Shaping a nanobody to an iron-molybdenum cofactor biosynthesis protein

How does a binder grip a surface where oily side chains lie among charges and exposed backbone? It has to cover the nonpolar parts while replacing the hydrogen bonds that polar groups otherwise make with water. That is the problem at this strand, helix and loop site on an iron-molybdenum cofactor biosynthesis protein from a candidate division WOR-3 bacterium.

Target sequence: MIKKIATASEDGKVLSSHFGRAKGFVIIEVENSEIKSISFVPNSEPCGNHECDEYHGEHHSRGSKHERILKNLEGVDIVIAGGMGGAIYEELKRAGKQVFITDQRDIMEAIKLLLEGKLDNLEELLH

Starting nanobody: QVQLVESGGGLVQAGDSLRLSCAASGRTSNTGFSGWFRQALGKEREFVAVIRWIDGGAYYTDSVKGRFTISRDNAKNTVYLQMNSLKPEDTAVYYCARALFLSSDDYDRPKFWDYWGQGTQVTVSS

Structure prediction before any mutation:
């Protein structure tokens, strides 16, 4: 069985506290507790001239932003982040994904803890 | 692929003890999670207990805490549920399950468990 893990990151190494606004996702494929691949997928959310969330006060942009995030994570089983909004957290869980909010900073350390079954989900880091 | 087979169910009287076993076959590892769920007639499947393979850390639903003990045997790829002080309310089909990854807030959500056994009936008469 292969599981796909997505982590939000700015540089491909450190977890982002801003899940929806991160520069991209590190995608890790795991089979039988072994890492099979690691790749970086740029966040495909277009910002154009608008620098993201302060202009998402426009009508219905929250639903459109969540739809884009869910599309970017299609096929992903597990999400690890340094933080995210409560609404997208619930949307991801409703979409059948497991979500770990962590105070770990290093992606590979977070993955190691996940593989050991020791990565905690810290809901107090939701915003 | 992993196959799980429960055994040890049966008919007992209130106050009795019973030990369930869940043998795993196929590709397994000493990581991940094993657990027990139960389903009483006319009710939804409910979480009973979980054990983390790497260190044996365990968690229980409140109604069985102090009476039930989950354990594992790495060499046999087997998980056990020791059920003491059984009550008629414990009557159910008991299912073992295994998950590769599991957050503590998802233990009681069957959809996050990857493999399931066929179930074994436990009936506790008064």
């Amino acid at each position: 069985m292969i599981k796909k893990i997505a982590t939000a990151s700015e540089d491909g190494k450190v977890l982002s506290s801003h899940f929806g606004r991160a520069k991209g996702f590190v995608i890790i494929e795991v089979e039988n507790s072994e890492i099979k691949s690691i790749s970086f997928v740029p966040n495909s959310e277009p910002c154009g001239n608008h620098e993201c969330d302060e202009y998402h006060g426009e009508h219905h942009s929250r639903g459109s932003k969540h739809e884009r995030i869910l599309k970017n994570l299609e096929g992903v089983d597990i999400v690890i982040a340094g933080g995210m909004g409560g609404a997208i957290y619930e949307e991801l869980k409703r979409a059948g994904k497991q979500v770990f909010i962590t105070d770990q900073r290093d992606i590979m350390e977070a993955i190691k803890l996940l593989l050991e079954g020791k990565l905690d989900n810290l809901e107090e880091l939701l915003h | 692929q992993v196959q799980l087979v429960e055994s040890g169910g049966g008919l007992v009287q209130a106050g009795d003890s019973l030990r369930l076993s869940c043998a795993a076959s196929g590709r397994t590892s000493n990581t991940g999670f094993s657990g027990w769920f139960r389903q009483a007639l006319g009710k939804e499947r409910e979480f009973v207990a979980v054990i983390r393979w790497i260190d044996g850390g365990a968690y229980y639903t409140d109604s069985v805490k102090g009476r039930f003990t989950i354990s594992r045997d790495n060499a046999k790829n087997t998980v056990y549920l020791q059920m003491n002080s059984l009550k008629p309310e414990d009557t159910a089909v008991y299912y073992c399950a295994r998950a590769l990854f599991l957050s503590s807030d998802d233990y009681d959500r069957p959809k996050f468990w990857d493999y399931w056994g066929q179930g074994t009936q436990v009936t506790v008469s008064s």

All structures and binding changes here are a computer model's predictions, not observations. Numbering runs sequentially along each chain, without an antibody scheme. Every change is in the nanobody, whose binding loops are CDR1, CDR2 and CDR3, and each mutant is compared with the baseline, the best design so far.

What does F33N+L102F+S103R do? In CDR1, F33 rests on target G117. In CDR3, L102 grazes target Q98 and F100, while S103 touches that phenylalanine and hydrogen-bonds to Q98 through the backbone.

Prediction: The mutant scores far below the baseline. The model cannot place it reliably, so contacts offer no explanation.

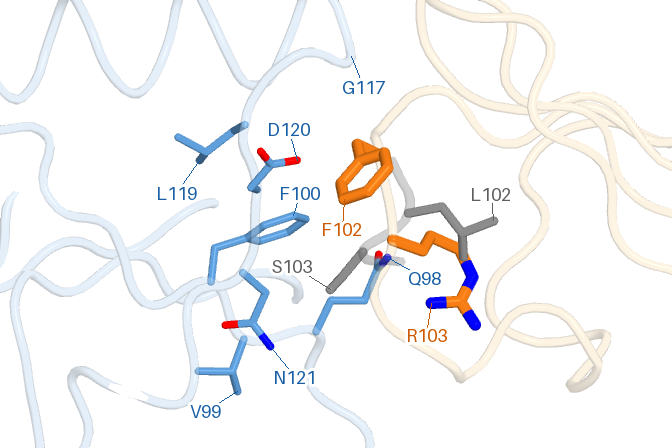
S103R and L102F near target Q98, F100 and N121, with old side chains gray, new ones orange and target residues blue. Only one of the repeated predictions is pictured each time, with dashes for its possible hydrogen bonds; a bond that most other predictions lack is treated as absent in the text.

How does R27S+L100T+D114A fare? CDR1's R27 leans on target N32. CDR3's L100 and D114 both touch target M1 and K3, with D114 forming a salt bridge to the lysine.

Prediction: Predicted affinity falls sharply. S27 and A114 have no lasting contact, T100 only brushes target S33, and hydrogen bonds to target S33 and G117 disappear elsewhere. Shortening these side chains together probably loosens the grip.

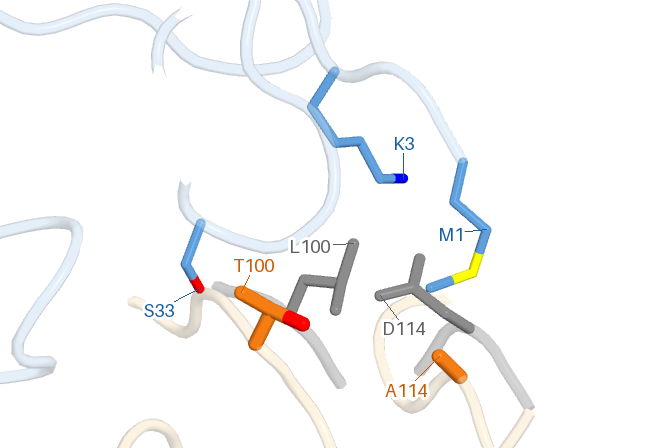
L100T and D114A beside target M1, K3 and S33.

What about R27N+R52Y+I54T? R27 meets target N32. In CDR2, R52 hydrogen-bonds to the backbone of target G117, and I54 lies against target E116.

Prediction: It underperforms in silico. N27 and T54 gain hydrogen bonds to target N32 and the E116 backbone, but Y52 scarcely reaches G117, and binder F101 loses target V30. The new bonds apparently cannot repay these losses.

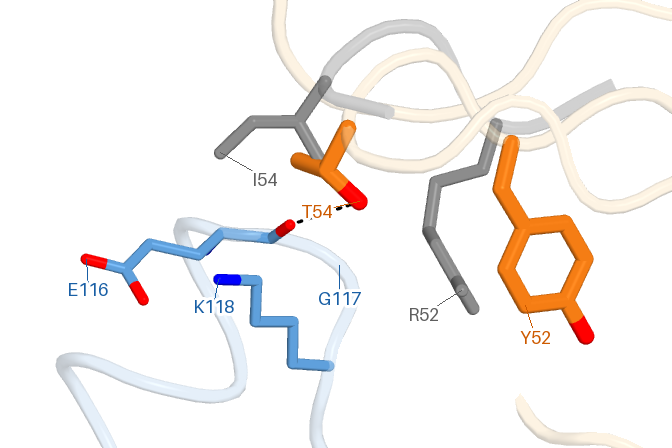
I54T and R52Y beside target E116, G117 and K118.

What follows from S29G+K111E+F112S? CDR1's S29 grazes target S33. In CDR3, K111 skims target K93 and G96, and F112 covers target G96, K97 and Q98.

Prediction: Predicted binding is much weaker. G29 and E111 hold nothing steadily, S112 just brushes Q98, and binder R52 loses its backbone bond. Removing the broad aromatic ring is a plausible cause, though it is not isolated.

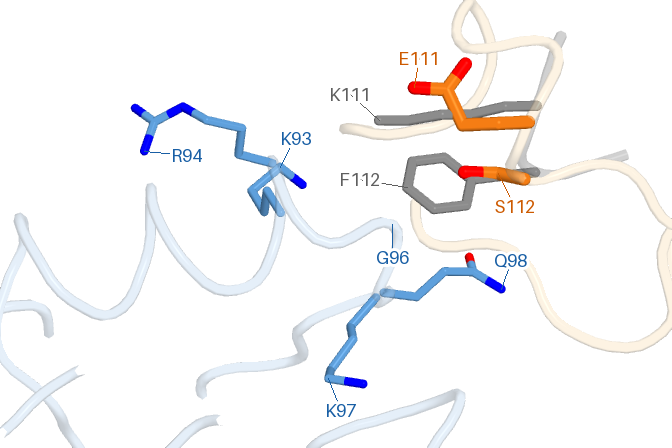
F112S and K111E near target K93, G96, K97 and Q98.

How does T31Q+L100E+D105S compare? CDR1's T31 hydrogen-bonds to target S33, and L100 touches target M1 and K3. CDR3's D105 bonds to target Y89 and N121 and pairs with K93, but sits near the target's negative E123.

Prediction: It outperforms the baseline in silico and replaces it. Q31 lightly touches target S33, L115 and E116, E100 bonds to the S33 backbone, and S105 bonds to N121 and E123. Relieved repulsion and the new backbone bond may both contribute.

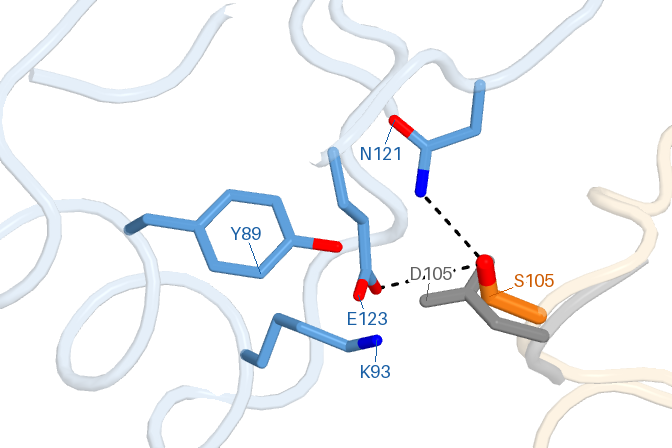
D105S among target Y89, K93, N121 and E123.

What happens with E100Q, which neutralizes the glutamate bonded to the backbone of target S33?

Prediction: The score is essentially unchanged, and E100 stays. Q100 makes only glancing contacts around target M1 and S33, while binder Y115 gains packing on M1 and S105 loses target E123. The charge itself seems dispensable.

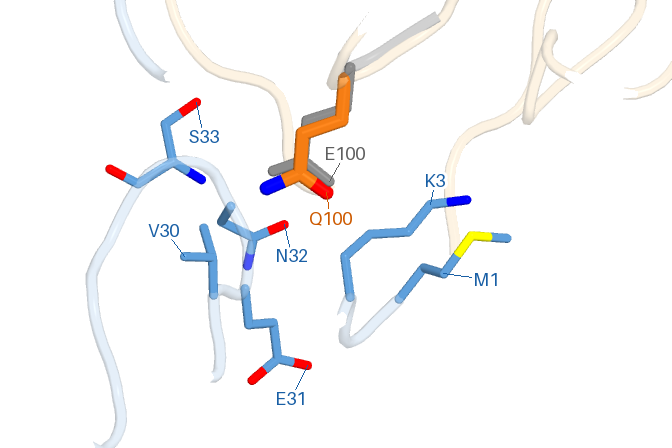
E100Q near target M1, K3, N32 and S33.

What comes of S29Y+S103Y+F112W? S29 now hydrogen-bonds to target S33, S103 lies along target Q98 and F100, and F112 covers target G96 through Q98.

Prediction: The predicted effect is strongly negative. No dependable binding arrangement emerges, so crowding by the larger rings is only a guess.

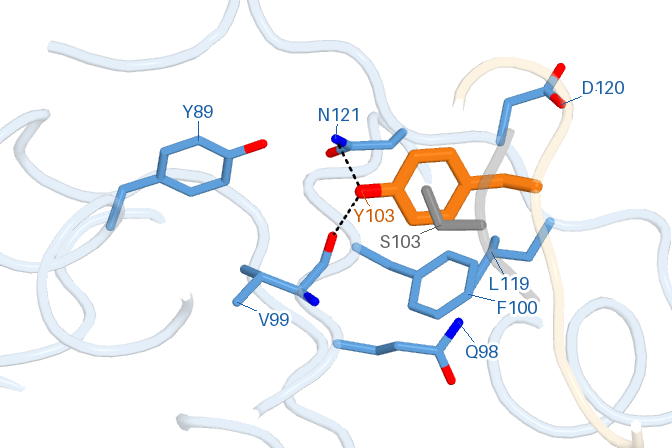
S103Y near target Q98, F100 and N121.

What is the effect of R109L, which removes a CDR3 positive charge lying near the target's positive K93?

Prediction: Predicted affinity holds level, and R109 is kept. Leucine finds no steady partner. Any repulsion was probably mild, as water screens exposed charges well.

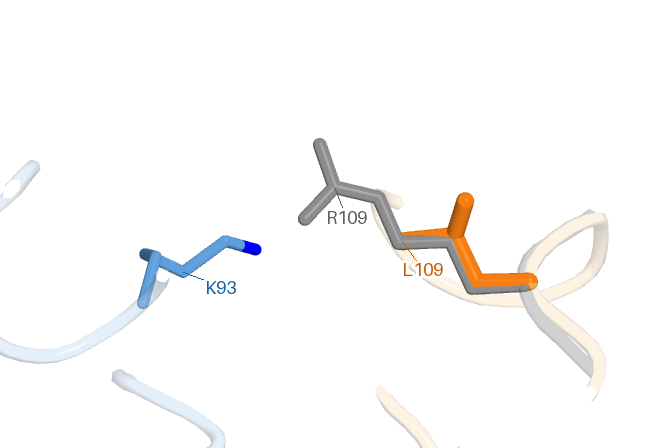
R109L near target K93.

And D106N, which neutralizes a CDR3 aspartate that forms a salt bridge with target K93?

Prediction: Predicted affinity rises, making this the baseline. N106 hydrogen-bonds to target Q98, and binder Q31 settles on target L115, although S105 loses its bonds to target N121 and E123. A neutral amide may cost less to strip of water than a carboxylate, outweighing the lost bridge.

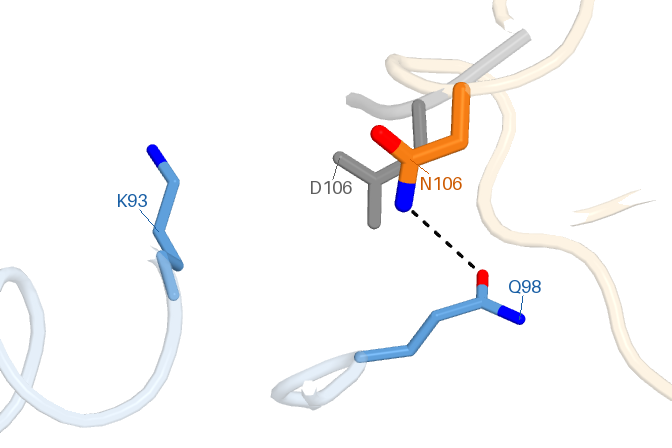
D106N with target K93 and Q98.

Where does R27Q+Q31F+R52L lead? R27 touches target N32, Q31 rests on target S33 and L115, and R52 lies across target G117 and K118.

Prediction: This mutant scores well below the baseline. Its position on the target is uncertain, leaving no contacts to account for the drop.

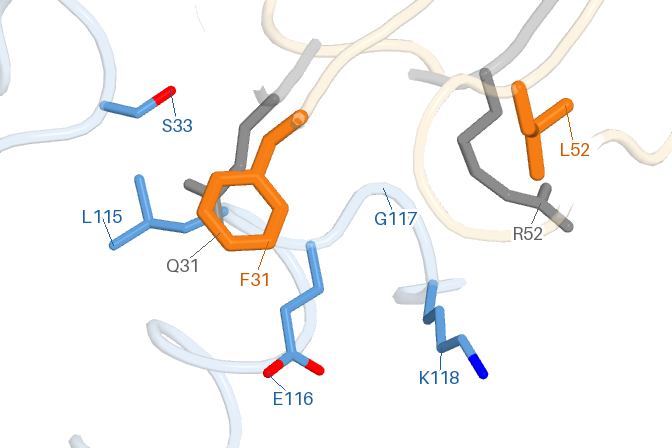
Q31F and R52L near target S33, L115, G117 and K118.

How about I54G+F101W+F112N? I54 meets target E116, and F112 meets target Q98. CDR3's F101 nestles among target K3, I5, V30, I78, L114 and L115, with a backbone hydrogen bond to Q98.

Prediction: Computed binding weakens greatly, and the model settles on no clear complex. Tryptophan may overfill the hydrophobic pocket, but the accompanying changes also strip away packing surface.

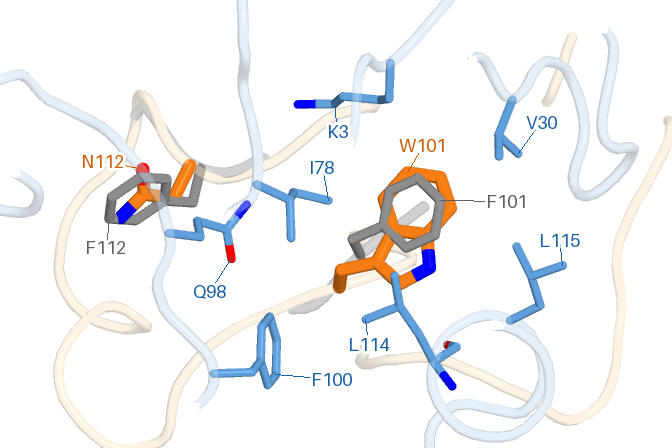
F101W and F112N with target V30, I78, Q98, L114 and L115.

What does R27Y+S103L+S104R bring? R27 leans on target N32, S103 touches target F100 and bonds to Q98 through the backbone, and CDR3's S104 has no regular partner.

Prediction: Predicted binding is stronger, and all three changes enter the baseline. Y27 keeps the N32 contact, while R104 stays free. L103 retains the backbone bond and packs against target Q98, F100 and N121. That wider nonpolar cover is a likely contributor, though untested alone.

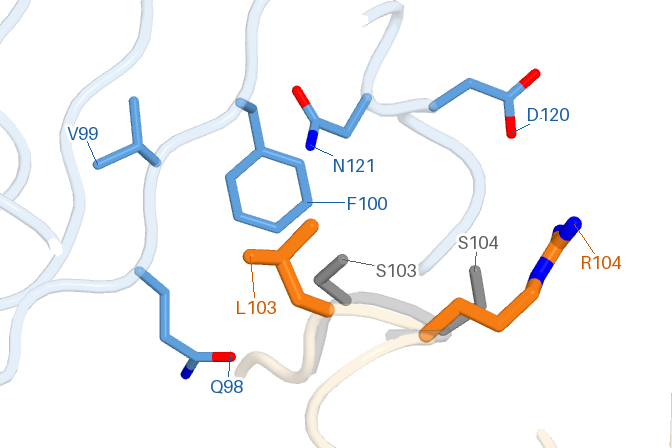
S103L and S104R near target Q98, F100 and N121.

How does I54R behave, given that this isoleucine now lies against target E116 and K118?

Prediction: It underperforms badly in silico. R54 touches E116 without a salt bridge and leaves K118. Binder Y27 and F33 lose their packing, and R52 its backbone bond, despite a new bond from S105 to target E124. A long cation beside the target's lysine may unsettle the neighboring loops.

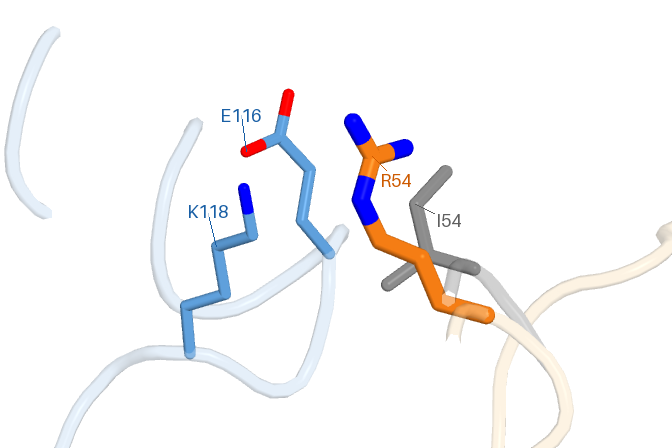
I54R beside target E116 and K118.

What does F33Y do, adding a hydroxyl to the ring resting on target G117?

Prediction: Predicted affinity falls. Y33 hardly touches G117, and binder R52 slips off target K118. Glycine lets a ring approach the backbone closely, and the hydroxyl may spoil that fit.

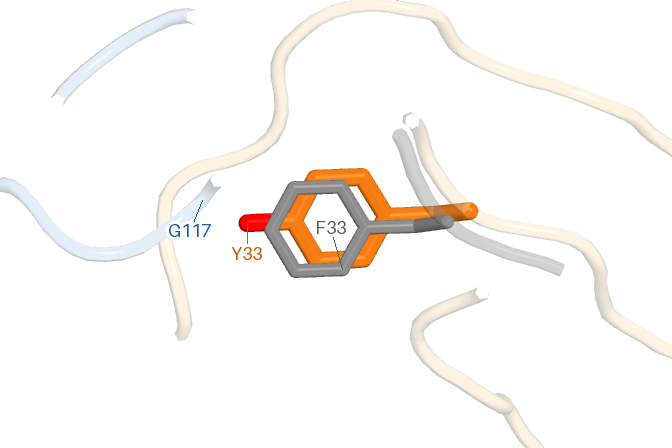
F33Y beside target G117.

What results from Q31K+K111D+D114M? Q31 rests on target S33 and L115, K111 skims target G96, and D114 touches target M1 and pairs with K3.

Prediction: The score drops far below the baseline. K31 and M114 keep similar packing and D111 has no firm contact, but the salt bridge is gone, along with the bonds from binder R52 and Y115 to the target backbone. Packing alone seems a poor substitute.

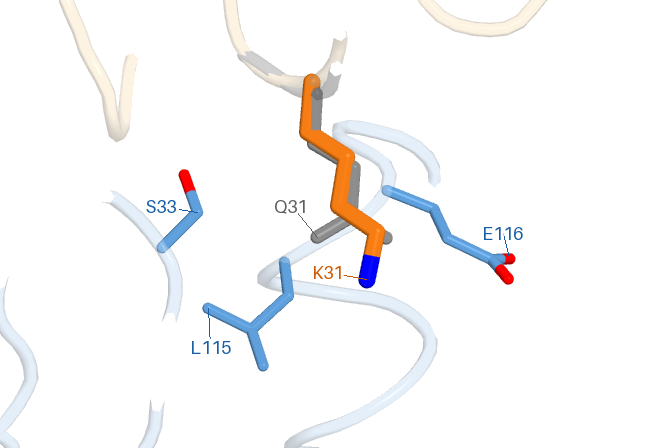
Q31K near target S33, L115 and E116.

What about Y115F, in a CDR3 residue that hydrogen-bonds to the backbone of target M1?

Prediction: The predicted effect is neutral, so Y115 remains. F115 packs against M1 instead, suggesting that ring contact can stand in for the bond.

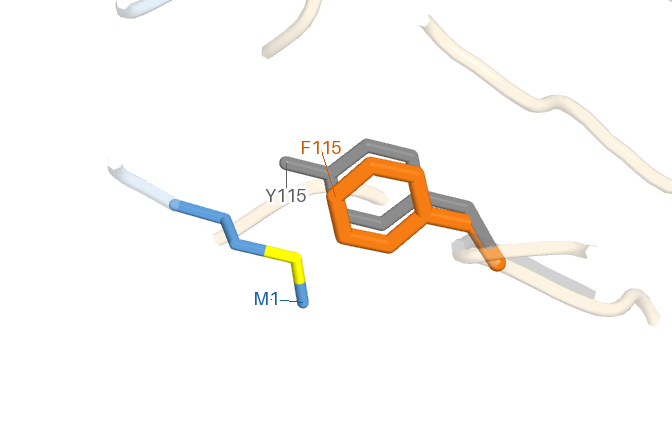
Y115F beside target M1.

How does Y27F+L103Y+F112Y turn out? Y27 leans on target N32, L103 covers target Q98, F100 and N121, and F112 touches target G96 and Q98.

Prediction: Predicted binding is far weaker. Y103 bonds to target N121 and the V99 backbone but loses the Q98 backbone bond. F27 only grazes N32, and Y112 leaves G96. Binder Q31, D55 and F101 also lose packing on target L115, K118 and I5, respectively, suggesting that the whole nanobody shifts.

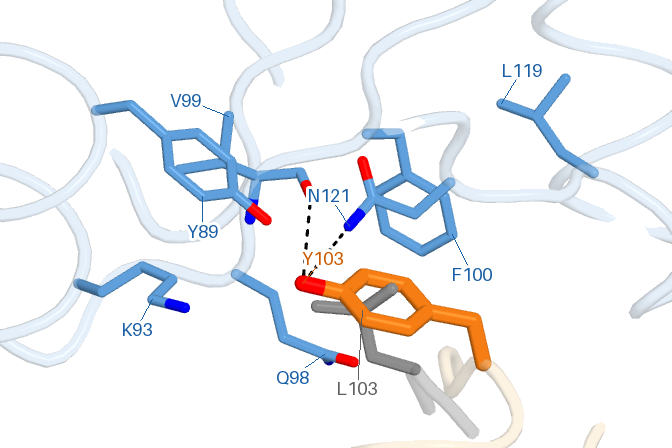
L103Y among target Q98, V99, F100 and N121.

The best design carries R27Y+T31Q+L100E+S103L+S104R+D105S+D106N. It scores far above the start, with a confidently modelled interface.

Final nanobody: QVQLVESGGGLVQAGDSLRLSCAASGYTSNQGFSGWFRQALGKEREFVAVIRWIDGGAYYTDSVKGRFTISRDNAKNTVYLQMNSLKPEDTAVYYCARAEFLLRSNYDRPKFWDYWGQGTQVTVSS

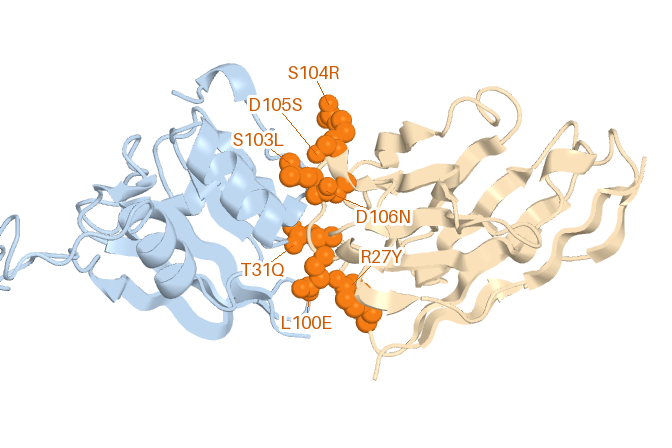
The whole final complex, with the target pale blue, the binder pale orange and side chains that differ from the start as orange spheres.

What, then, does this target want? The predictions favor a CDR3 that seats F101 in the hydrophobic pocket of target I5, V30, I78, L114 and L115, and bonds to target Q98 through the backbone at binder positions 101 and 103. Around that core they favor leucine at 103, a neutral amide at 106, phenylalanine at 112 and D114 paired with target K3. Only the amide's benefit is shown by a single change.

Along target E116 to K118, the model prefers binder F33 without a hydroxyl, nonpolar I54, and R52 reaching the backbone, with D55 paired to the lysine. Binder positions 100, 109 and 115 tolerate the substitutes tried singly. The predictions argue against arginine at 54 and, less certainly because the changes came in groups, against larger rings at 101, 103 and 112, shrinking 112 or 114, and an acid at 105 beside target E123.